Target, a Tobe domain protein from Sulfurihydrogenibium: MNTIQAYVVSVEFTDTISQVKLSTELGDFYCIVLENPNTVDYLKVGKSVKLIFKENDFIFSKEKIFKINTFEGEIKSITFGEIFSAINFQAKNYQFSAILSKYEAEDFKVDDKIYIYIKPTNIILEV

Starting binder, a 65-residue minibinder: MKVTKENFDEAQEKFEEIVRKALREGLSEEEVEEDMLGLAKEFGYDSSEEFYEDLQAIFEELKNQ

Structure prediction before any mutation:
């Protein structure tokens, strides 16, 4: 399961939407949720939460492109399929499973060092 | 002295350093709480929760100005 441990370190919010800064072993992440810290307890500074990433939400690149929500990893295996490829990659102490279209995956090979980006709206928080 | 606009950057950075250490070293919840309570007391709080509340409150003040 694509899950990492995180701590809430600050929250910017409006009445209906929050941008949460989370510290993780892989660096800082920004997550956008449709909640307000005044009404839900898990959006409080100091809370320990988990970040969940869907297999199809990883964006791979060979160079660093994005300012936020990006981290470095290394491809450990690729299983090429007719439509999509499954890629397992490692970042620090975490292993991840990703699904890319075959046309996206063809630019990558095992042992490639890559950058991974995840949109702030695509991160799921679990308490 | 408690968290203010003047010392916020110092307080926030020290808090984030404890978090980074906890993540890097795999510290237990008890070890993290011990470190956080120590930091909270450095800033004049009796609990880490009061410290977190003020960190967020001052952060909100700075973002709204």
């Amino acid at each position: 399961m694509n899950t990492i441990q995180a701590y809430v370190v600050s929250v910017e919010f409006t009445d209906t939407i929050s941008q949460v800064k989370l510290s993780t072993e892989l660096g800082d992440f920004y997550c956008i949720v449709l909640e307000n810290p005044n009404t839900v307890d898990y959006l409080k500074v100091g809370k320990s939460v988990k970040l969940i990433f869907k297999e199809n939400d990883f964006i791979f690149s060979k160079e660093k492109i994005f300012k936020i929500n990006t981290f470095e990893g290394e491809i450990k295996s690729i299983t090429f399929g007719e439509i999509f490829s499954a890629i397992n990659f490692q970042a620090k102490n975490y292993q991840f499973s990703a699904i890319l279209s075959k046309y996206e995956a063809e630019d990558f090979k095992v042992d490639d060092k890559i950058y991974i980006y995840i949109k702030p709206t695509n991160i799921i928080l679990e308490v | 002295m408690k968290v203010t606009k003047e010392n916020f950057d110092e307080a926030q950075e020290k808090f984030e350093e404890i978090v980074r250490k906890a993540l890097r070293e795999g510290l237990s919840e008890e070890e993290v709480e011990e470190d956080m309570l120590g930091l909270a007391k450095e800033f004049g709080y009796d609990s880490s929760e009061e410290f977190y509340e003020d960190l967020q409150a001052i952060f909100e003040e700075l973002k709204n100005q």

The site lies mostly on the target's strands, from Gln5 to Phe13 with neighbours including Lys21, Ser23, Asp28 and Gly46, and extends to the loop residues Thr24, Glu25 and Val45. The binder's first helix lies over target Tyr7 and Val9, its second reaches Tyr7, and its third covers Val45 and the stretch from Ser10 to Phe13.

Every structure and outcome here is computed, and no affinity has been measured. In each round, a script swaps one or more binder residues, and the variant is compared with the working design, the best so far.

## Round 1: positions 19 and 32

If the binder is edited by V19H+V32F, it is predicted to bind much less strongly. Both binder valines rest against the ring of target Tyr7. With histidine and phenylalanine in their place, the binder has no reliable modelled position. Two rings may crowd Tyr7, though we cannot separate their effects.

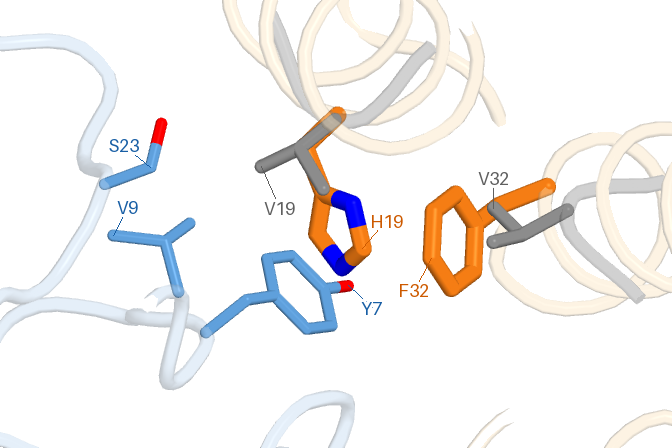
V19H+V32F near target Tyr7, Val9 and Ser23, with old side chains in gray, new ones in orange and target residues in blue. Each close-up shows one of several predicted models, with close polar atoms joined by dashes; only those that persist from model to model count as bonds in the text.

## Round 2: position 59

The computed verdict on F59M is detrimental. Binder Phe59, on the third helix, lies across target Ser10, Val11 and Glu12. Methionine keeps the hydrophobic character, yet its binding arrangement is uncertain. A broad, rigid ring probably covers this stretch of strand better than a thin, flexible chain.

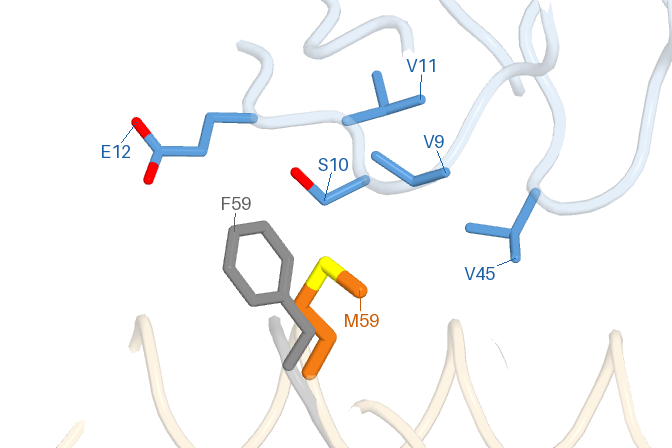
F59M beside target Ser10, Val11 and Glu12.

## Round 3: positions 15, 23 and 63

For F15V+L23D+K63Q, we'd expect binding to be far weaker than the working design's. Binder Phe15 covers target Val9, Val45 and Gly46; binder Leu23 meets target Tyr7 and Ser23 through Glu25; and binder Lys63 forms a salt bridge with target Glu12. The variant cannot be placed with confidence. Shrinking the ring, putting an acid near target Glu25 and removing the positive charge could each contribute.

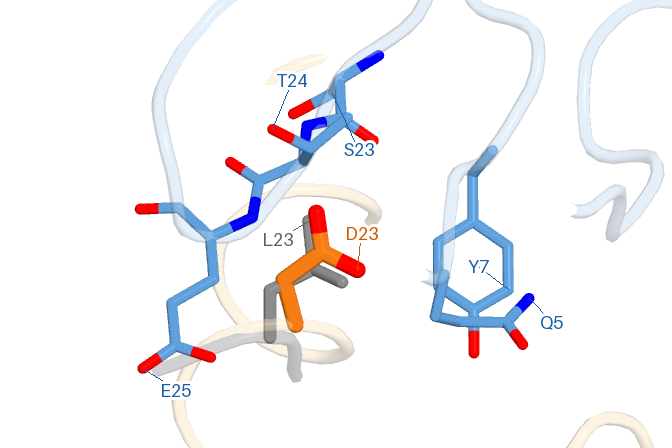
L23D among target Tyr7, Ser23, Thr24 and Glu25.

## Round 4: position 19

With V19Y, the binder is predicted to hold the target much less strongly. Binder Val19 sits against target Tyr7, whereas the tyrosine variant yields no dependable complex. This single swap suggests that the space beside Tyr7 suits a compact side chain better than a ring.

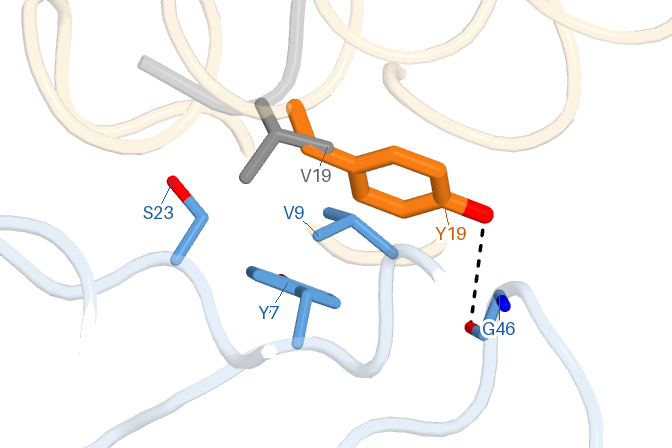
V19Y with target Tyr7, Val9, Ser23 and Gly46.

## Round 5: positions 12 and 23

Q12R+L23T is computed to be severely detrimental. Binder Gln12 hydrogen-bonds to the backbone of target Val9, and binder Leu23 fills in between target Tyr7 and the nearby loop. The new contacts are unresolved. Arginine may fit the strand poorly, or threonine may offer too little nonpolar surface.

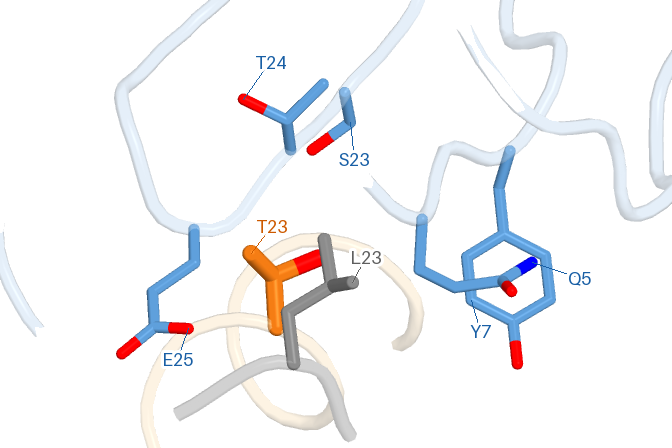
L23T near target Tyr7, Ser23, Thr24 and Glu25.

## Round 6: positions 16 and 32

For E16K+V32R, we'd expect stronger binding than the working design's. Binder Glu16 pairs with target Lys21 but sits near the like charge of target Asp28. Lys16 reverses this, bridging to Asp28 while lying close to Lys21, and still rests on target Val9. Binder Arg32 keeps valine's contact with target Tyr7 and adds a hydrogen bond to it. Meanwhile, binder Gln12 trades its backbone hydrogen bond for packing against target Val9.

Asp28 may be the better charge partner, or the new bond to Tyr7 may supply the gain. Both swaps carry forward.

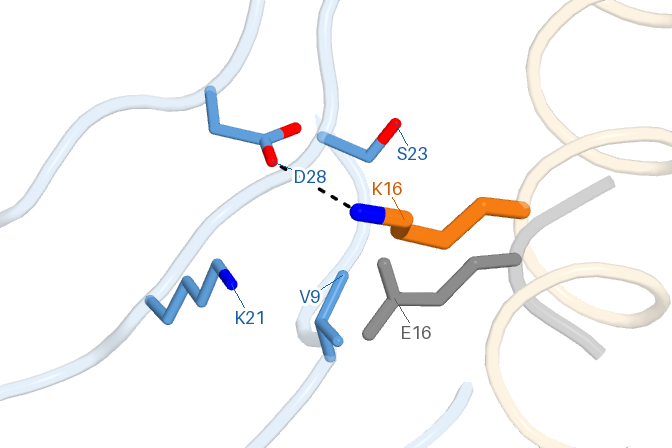
E16K with target Val9, Lys21, Ser23 and Asp28.

## Round 7: position 48

If we apply S48V, the binder is predicted to bind more strongly. Neither serine nor valine at this third-helix position makes a lasting contact with the target, so the contacts do not explain the gain. Val48 joins the working design.

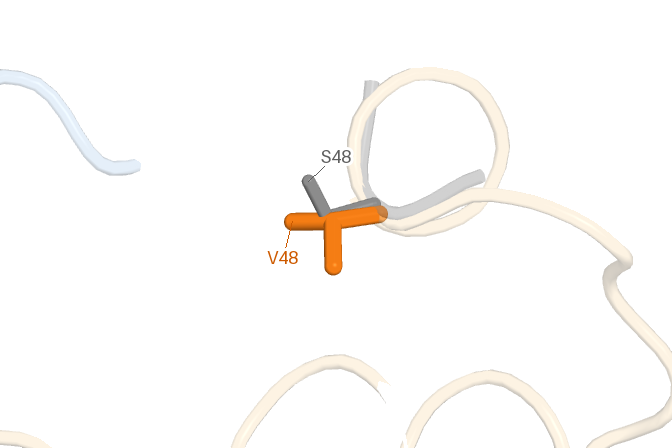
S48V, with no target residue close enough to be drawn.

## Round 8: positions 15, 24 and 55

The predicted effect of F15Y+R24H+L55Q is strongly detrimental. Binder Phe15 now lies against target Val8, Val9, Val45 and Gly46, while binder Arg24 and Leu55 only graze target Glu25 and Val45, respectively. No clear binding mode emerges for the variant. Tyrosine's hydroxyl could be costly to bury in this nonpolar patch, but the other swaps may matter too.

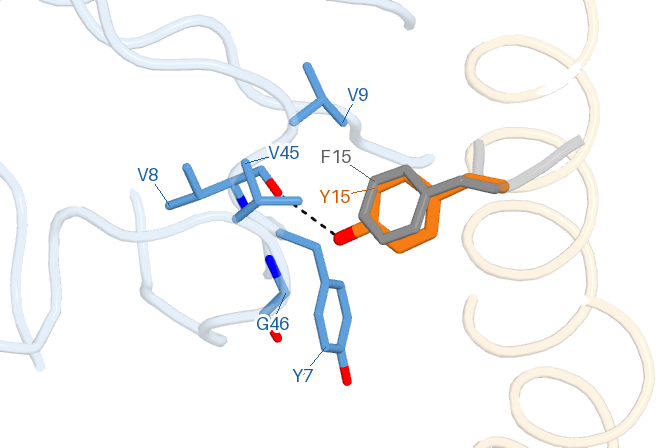
F15Y among target Val8, Val9, Val45 and Gly46.

## Round 9: positions 23, 24 and 32

For L23S+R24K+R32F, expected binding is far below the working design's. Binder Leu23 touches target Gln5, Tyr7, Thr24 and Glu25, binder Arg24 skims Glu25, and binder Arg32 hydrogen-bonds to Tyr7. The variant's placement is uncertain. Lysine conserves the charge, but serine gives up most of leucine's bulk and phenylalanine cannot make arginine's hydrogen bond, so either could plausibly weaken the hold around Tyr7.

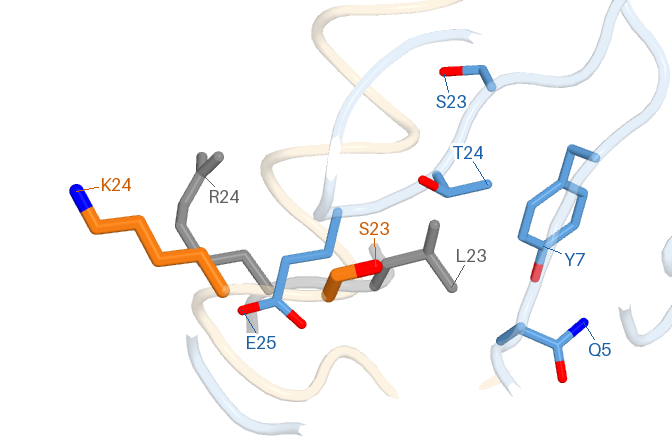
L23S+R24K near target Gln5, Tyr7, Thr24 and Glu25.

## Round 10: positions 23, 32 and 60

Edited by L23I+R32Q+E60L, the binder is predicted to bind more strongly. Binder Ile23 keeps leucine's contacts with target Gln5, Tyr7 and Glu25 but leaves Thr24. Binder Gln32 only brushes Tyr7, so the hydrogen bond from Arg32 appears dispensable. Binder Leu60 meets target Phe13 as glutamate did, now offering a hydrophobic partner to the ring.

Elsewhere, binder Arg20, Arg24 and Gln56 settle against target Thr24, Glu25 and Val45, respectively. The gain belongs to the combination, and all three swaps are kept.

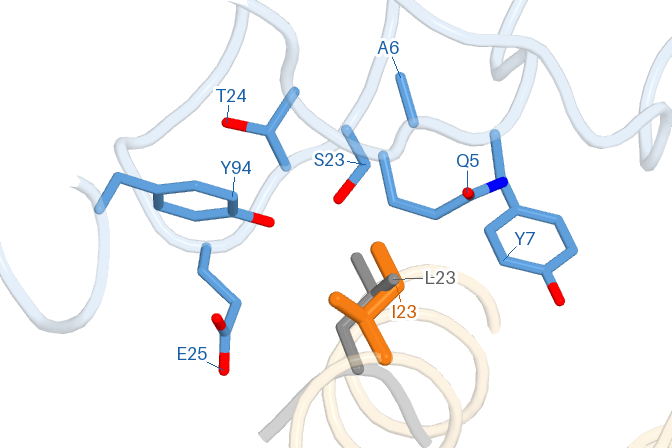
L23I with target Gln5, Tyr7, Thr24 and Glu25.

## Round 11: positions 15, 24 and 55

F15R+R24K+L55I is predicted to be highly detrimental. Binder Phe15 covers the patch at target Val9, Val45 and Gly46, binder Arg24 leans on target Glu25, and binder Leu55 just reaches Val45. The variant has no trustworthy modelled fit. A charge in the nonpolar patch is the likeliest cause, although the two conservative swaps are not tested separately.

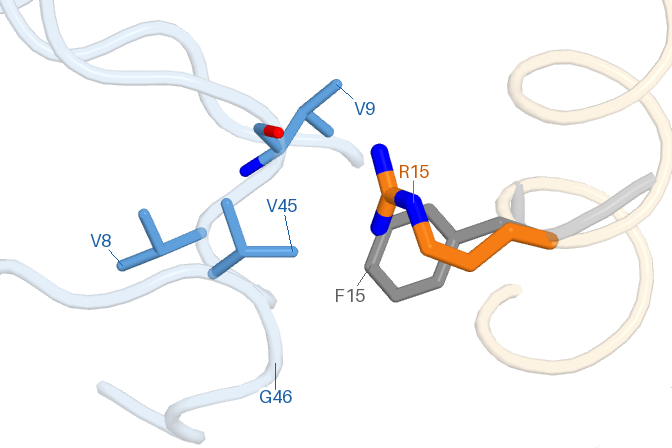
F15R near target Val9, Val45 and Gly46, with the variant laid onto the earlier design's pose.

## Round 12: positions 16 and 20

For K16P+R20N, we'd expect much weaker binding than the working design's. Binder Lys16 bridges to target Asp28, and binder Arg20 hydrogen-bonds to the backbone of target Thr24. The model cannot place the variant reliably. Proline removes the charge and tends to disrupt a helix, while asparagine may be too short to reach the loop.

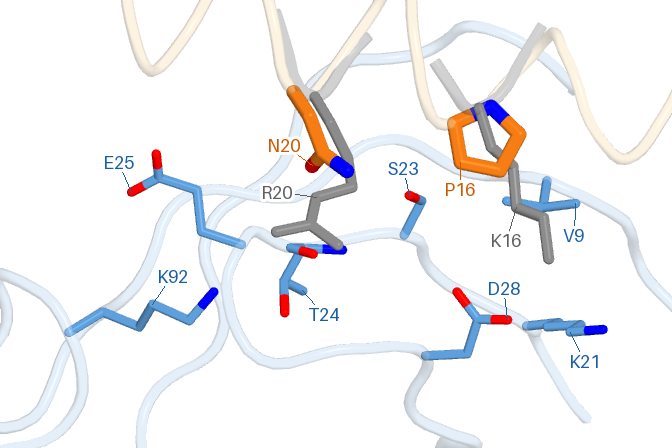
K16P+R20N near target Lys21, Thr24 and Asp28, with the variant laid onto the earlier design's pose.

## Round 13: positions 19, 23 and 58

If the binder takes V19F+I23L+I58V, it is predicted to bind far less strongly. Binder Phe19 still meets target Tyr7, and binder Leu23 regains target Thr24. Position 58 stays clear of the target with either residue. However, binder Arg20 and Arg24 lose their packing against target Thr24 and Glu25, which suggests that the first helix sits less well against the loop.

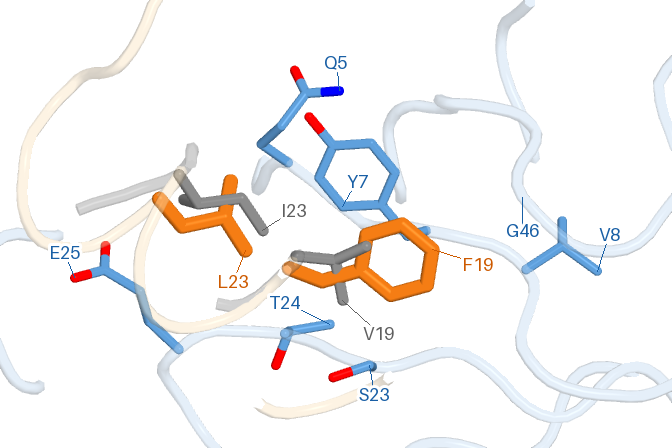
I23L+V19F with target Gln5, Tyr7, Thr24 and Glu25.

## Round 14: position 19

V19F alone receives a strongly detrimental predicted verdict. The binder's new ring keeps target Tyr7 and also reaches target Ser23 and Gly46. In exchange, binder Phe15 loses Gly46 and binder Arg20 stops packing against target Thr24. The ring seems to gain contacts at its neighbours' expense, and this swap could by itself account for the previous round's loss.

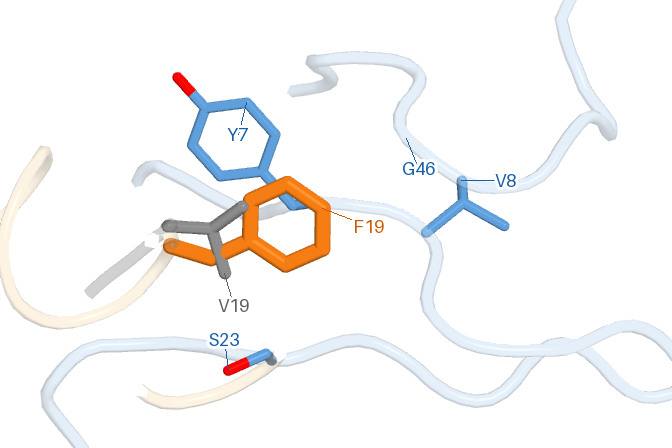
V19F among target Tyr7, Val8, Ser23 and Gly46.

## Round 15: positions 16, 55 and 63

For K16F+L55F+K63N, predicted binding falls far short of the working design's. Binder Lys16 lies along target Val9 and Ser23 and pairs with Asp28. Binder Leu55 has little contact with target Val45, and binder Lys63 now only grazes target Glu12. The variant's contacts cannot be assigned. Losing the Asp28 salt bridge may hurt, as may extra bulk at position 55.

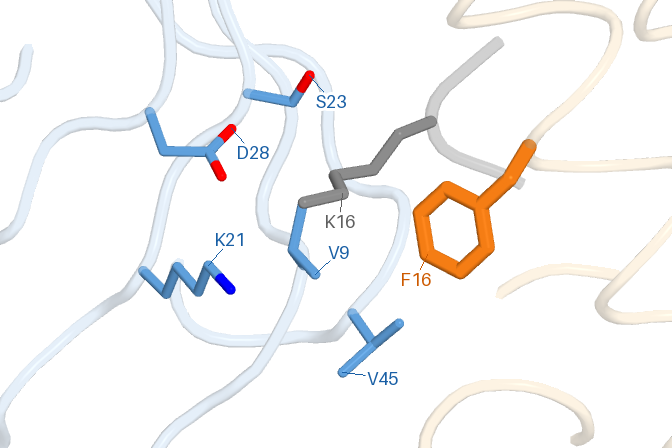
K16F beside target Val9, Lys21, Ser23 and Asp28.

## Round 16: positions 16 and 20

With K16Y+R20L, the binder is expected to bind much less strongly. Tyrosine cannot replace binder Lys16's salt bridge to target Asp28, and leucine's side chain cannot hydrogen-bond to the target Thr24 backbone as binder Arg20 does. No convincing complex emerges. As in round 12, these positions change together, so their shares of the loss are unknown.

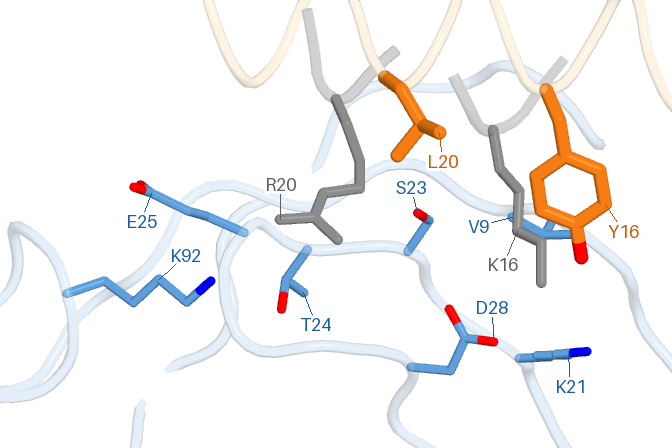
K16Y+R20L near target Lys21, Ser23, Thr24 and Asp28.

## Round 17: positions 19 and 35

The computed effect of V19F+D35I is severely detrimental. Binder Phe19 spreads from target Tyr7 onto Val9, Ser23 and Gly46, while binder Phe15, Lys16 and Arg20 lose their packing against target Gly46, Ser23 and Thr24, respectively. Neither aspartate nor isoleucine at position 35, on the second helix, holds a target contact. Crowding by the ring again fits the result.

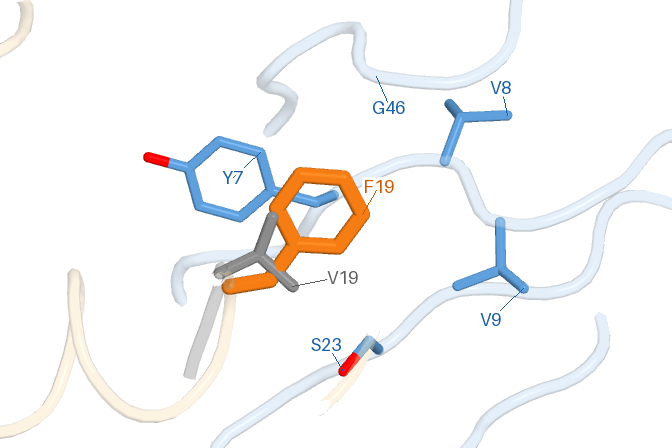
V19F with target Tyr7, Val9, Ser23 and Gly46.

## Round 18: positions 19, 23 and 35

For V19F+I23L+D35I, we'd expect binding far weaker than the working design's. Binder Val19 and Ile23 both rest on target Tyr7, and binder Asp35 has no consistent target partner. The variant cannot be confidently positioned. Restoring leucine and changing position 35 apparently fail to offset the ring at position 19.

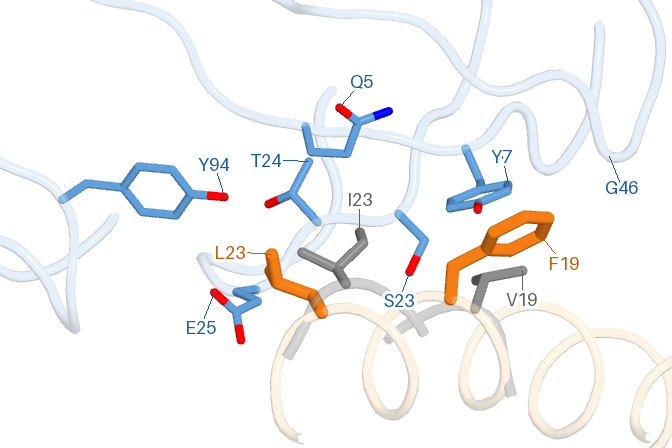
I23L+V19F near target Tyr7, Ser23, Thr24 and Glu25, with the variant laid onto the earlier design's pose.

## What this target wants

The best design overall comes from round 10 and differs from the start by E16K+L23I+V32Q+S48V+E60L. Its modelled interface is confident, and its predicted binding is far stronger than the starting binder's.

Final sequence: MKVTKENFDEAQEKFKEIVRKAIREGLSEEEQEEDMLGLAKEFGYDSVEEFYEDLQAIFLELKNQ

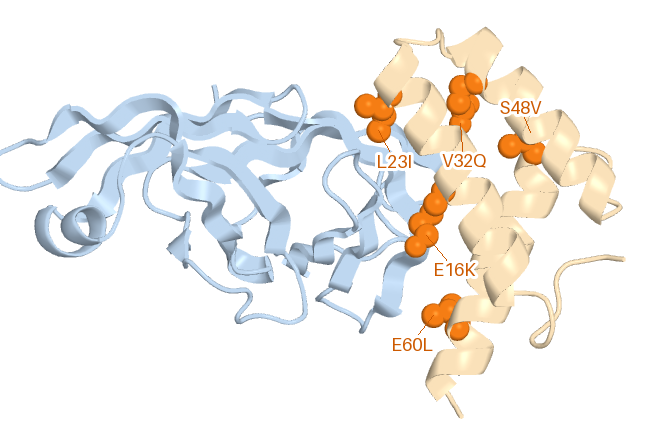
The whole final complex, with the target in pale blue, the binder in pale orange and the side chains that differ from the start as orange spheres.

The predictions favor a compact hydrophobic residue at binder position 19, against target Tyr7, and an aromatic ring at 59, across target Ser10 to Glu12. Single swaps support both choices. Evidence from combined swaps favors phenylalanine at 15 over target Val9, Val45 and Gly46, isoleucine or leucine at 23 beside target Tyr7, and leucine at 60 against target Phe13.

Around this packing, the favored design has long, positively charged side chains: Lys16 for target Asp28, Arg20 for the target Thr24 backbone and Arg24 against target Glu25. Binder Tyr52 and Gln56 cover target Val45, with Gln56 also bonding to the target Val11 backbone, but neither is varied. Position 32 accommodates valine, arginine or glutamine, and Val48 helps for reasons the contacts leave open.

Above all, the predictions argue against a ring at position 19, even one that touches more of the target. With less certainty, they discourage replacing Phe15 or Phe59, putting small polar or acidic residues at 23, placing phenylalanine at 32, and stripping the charges from 16 and 20.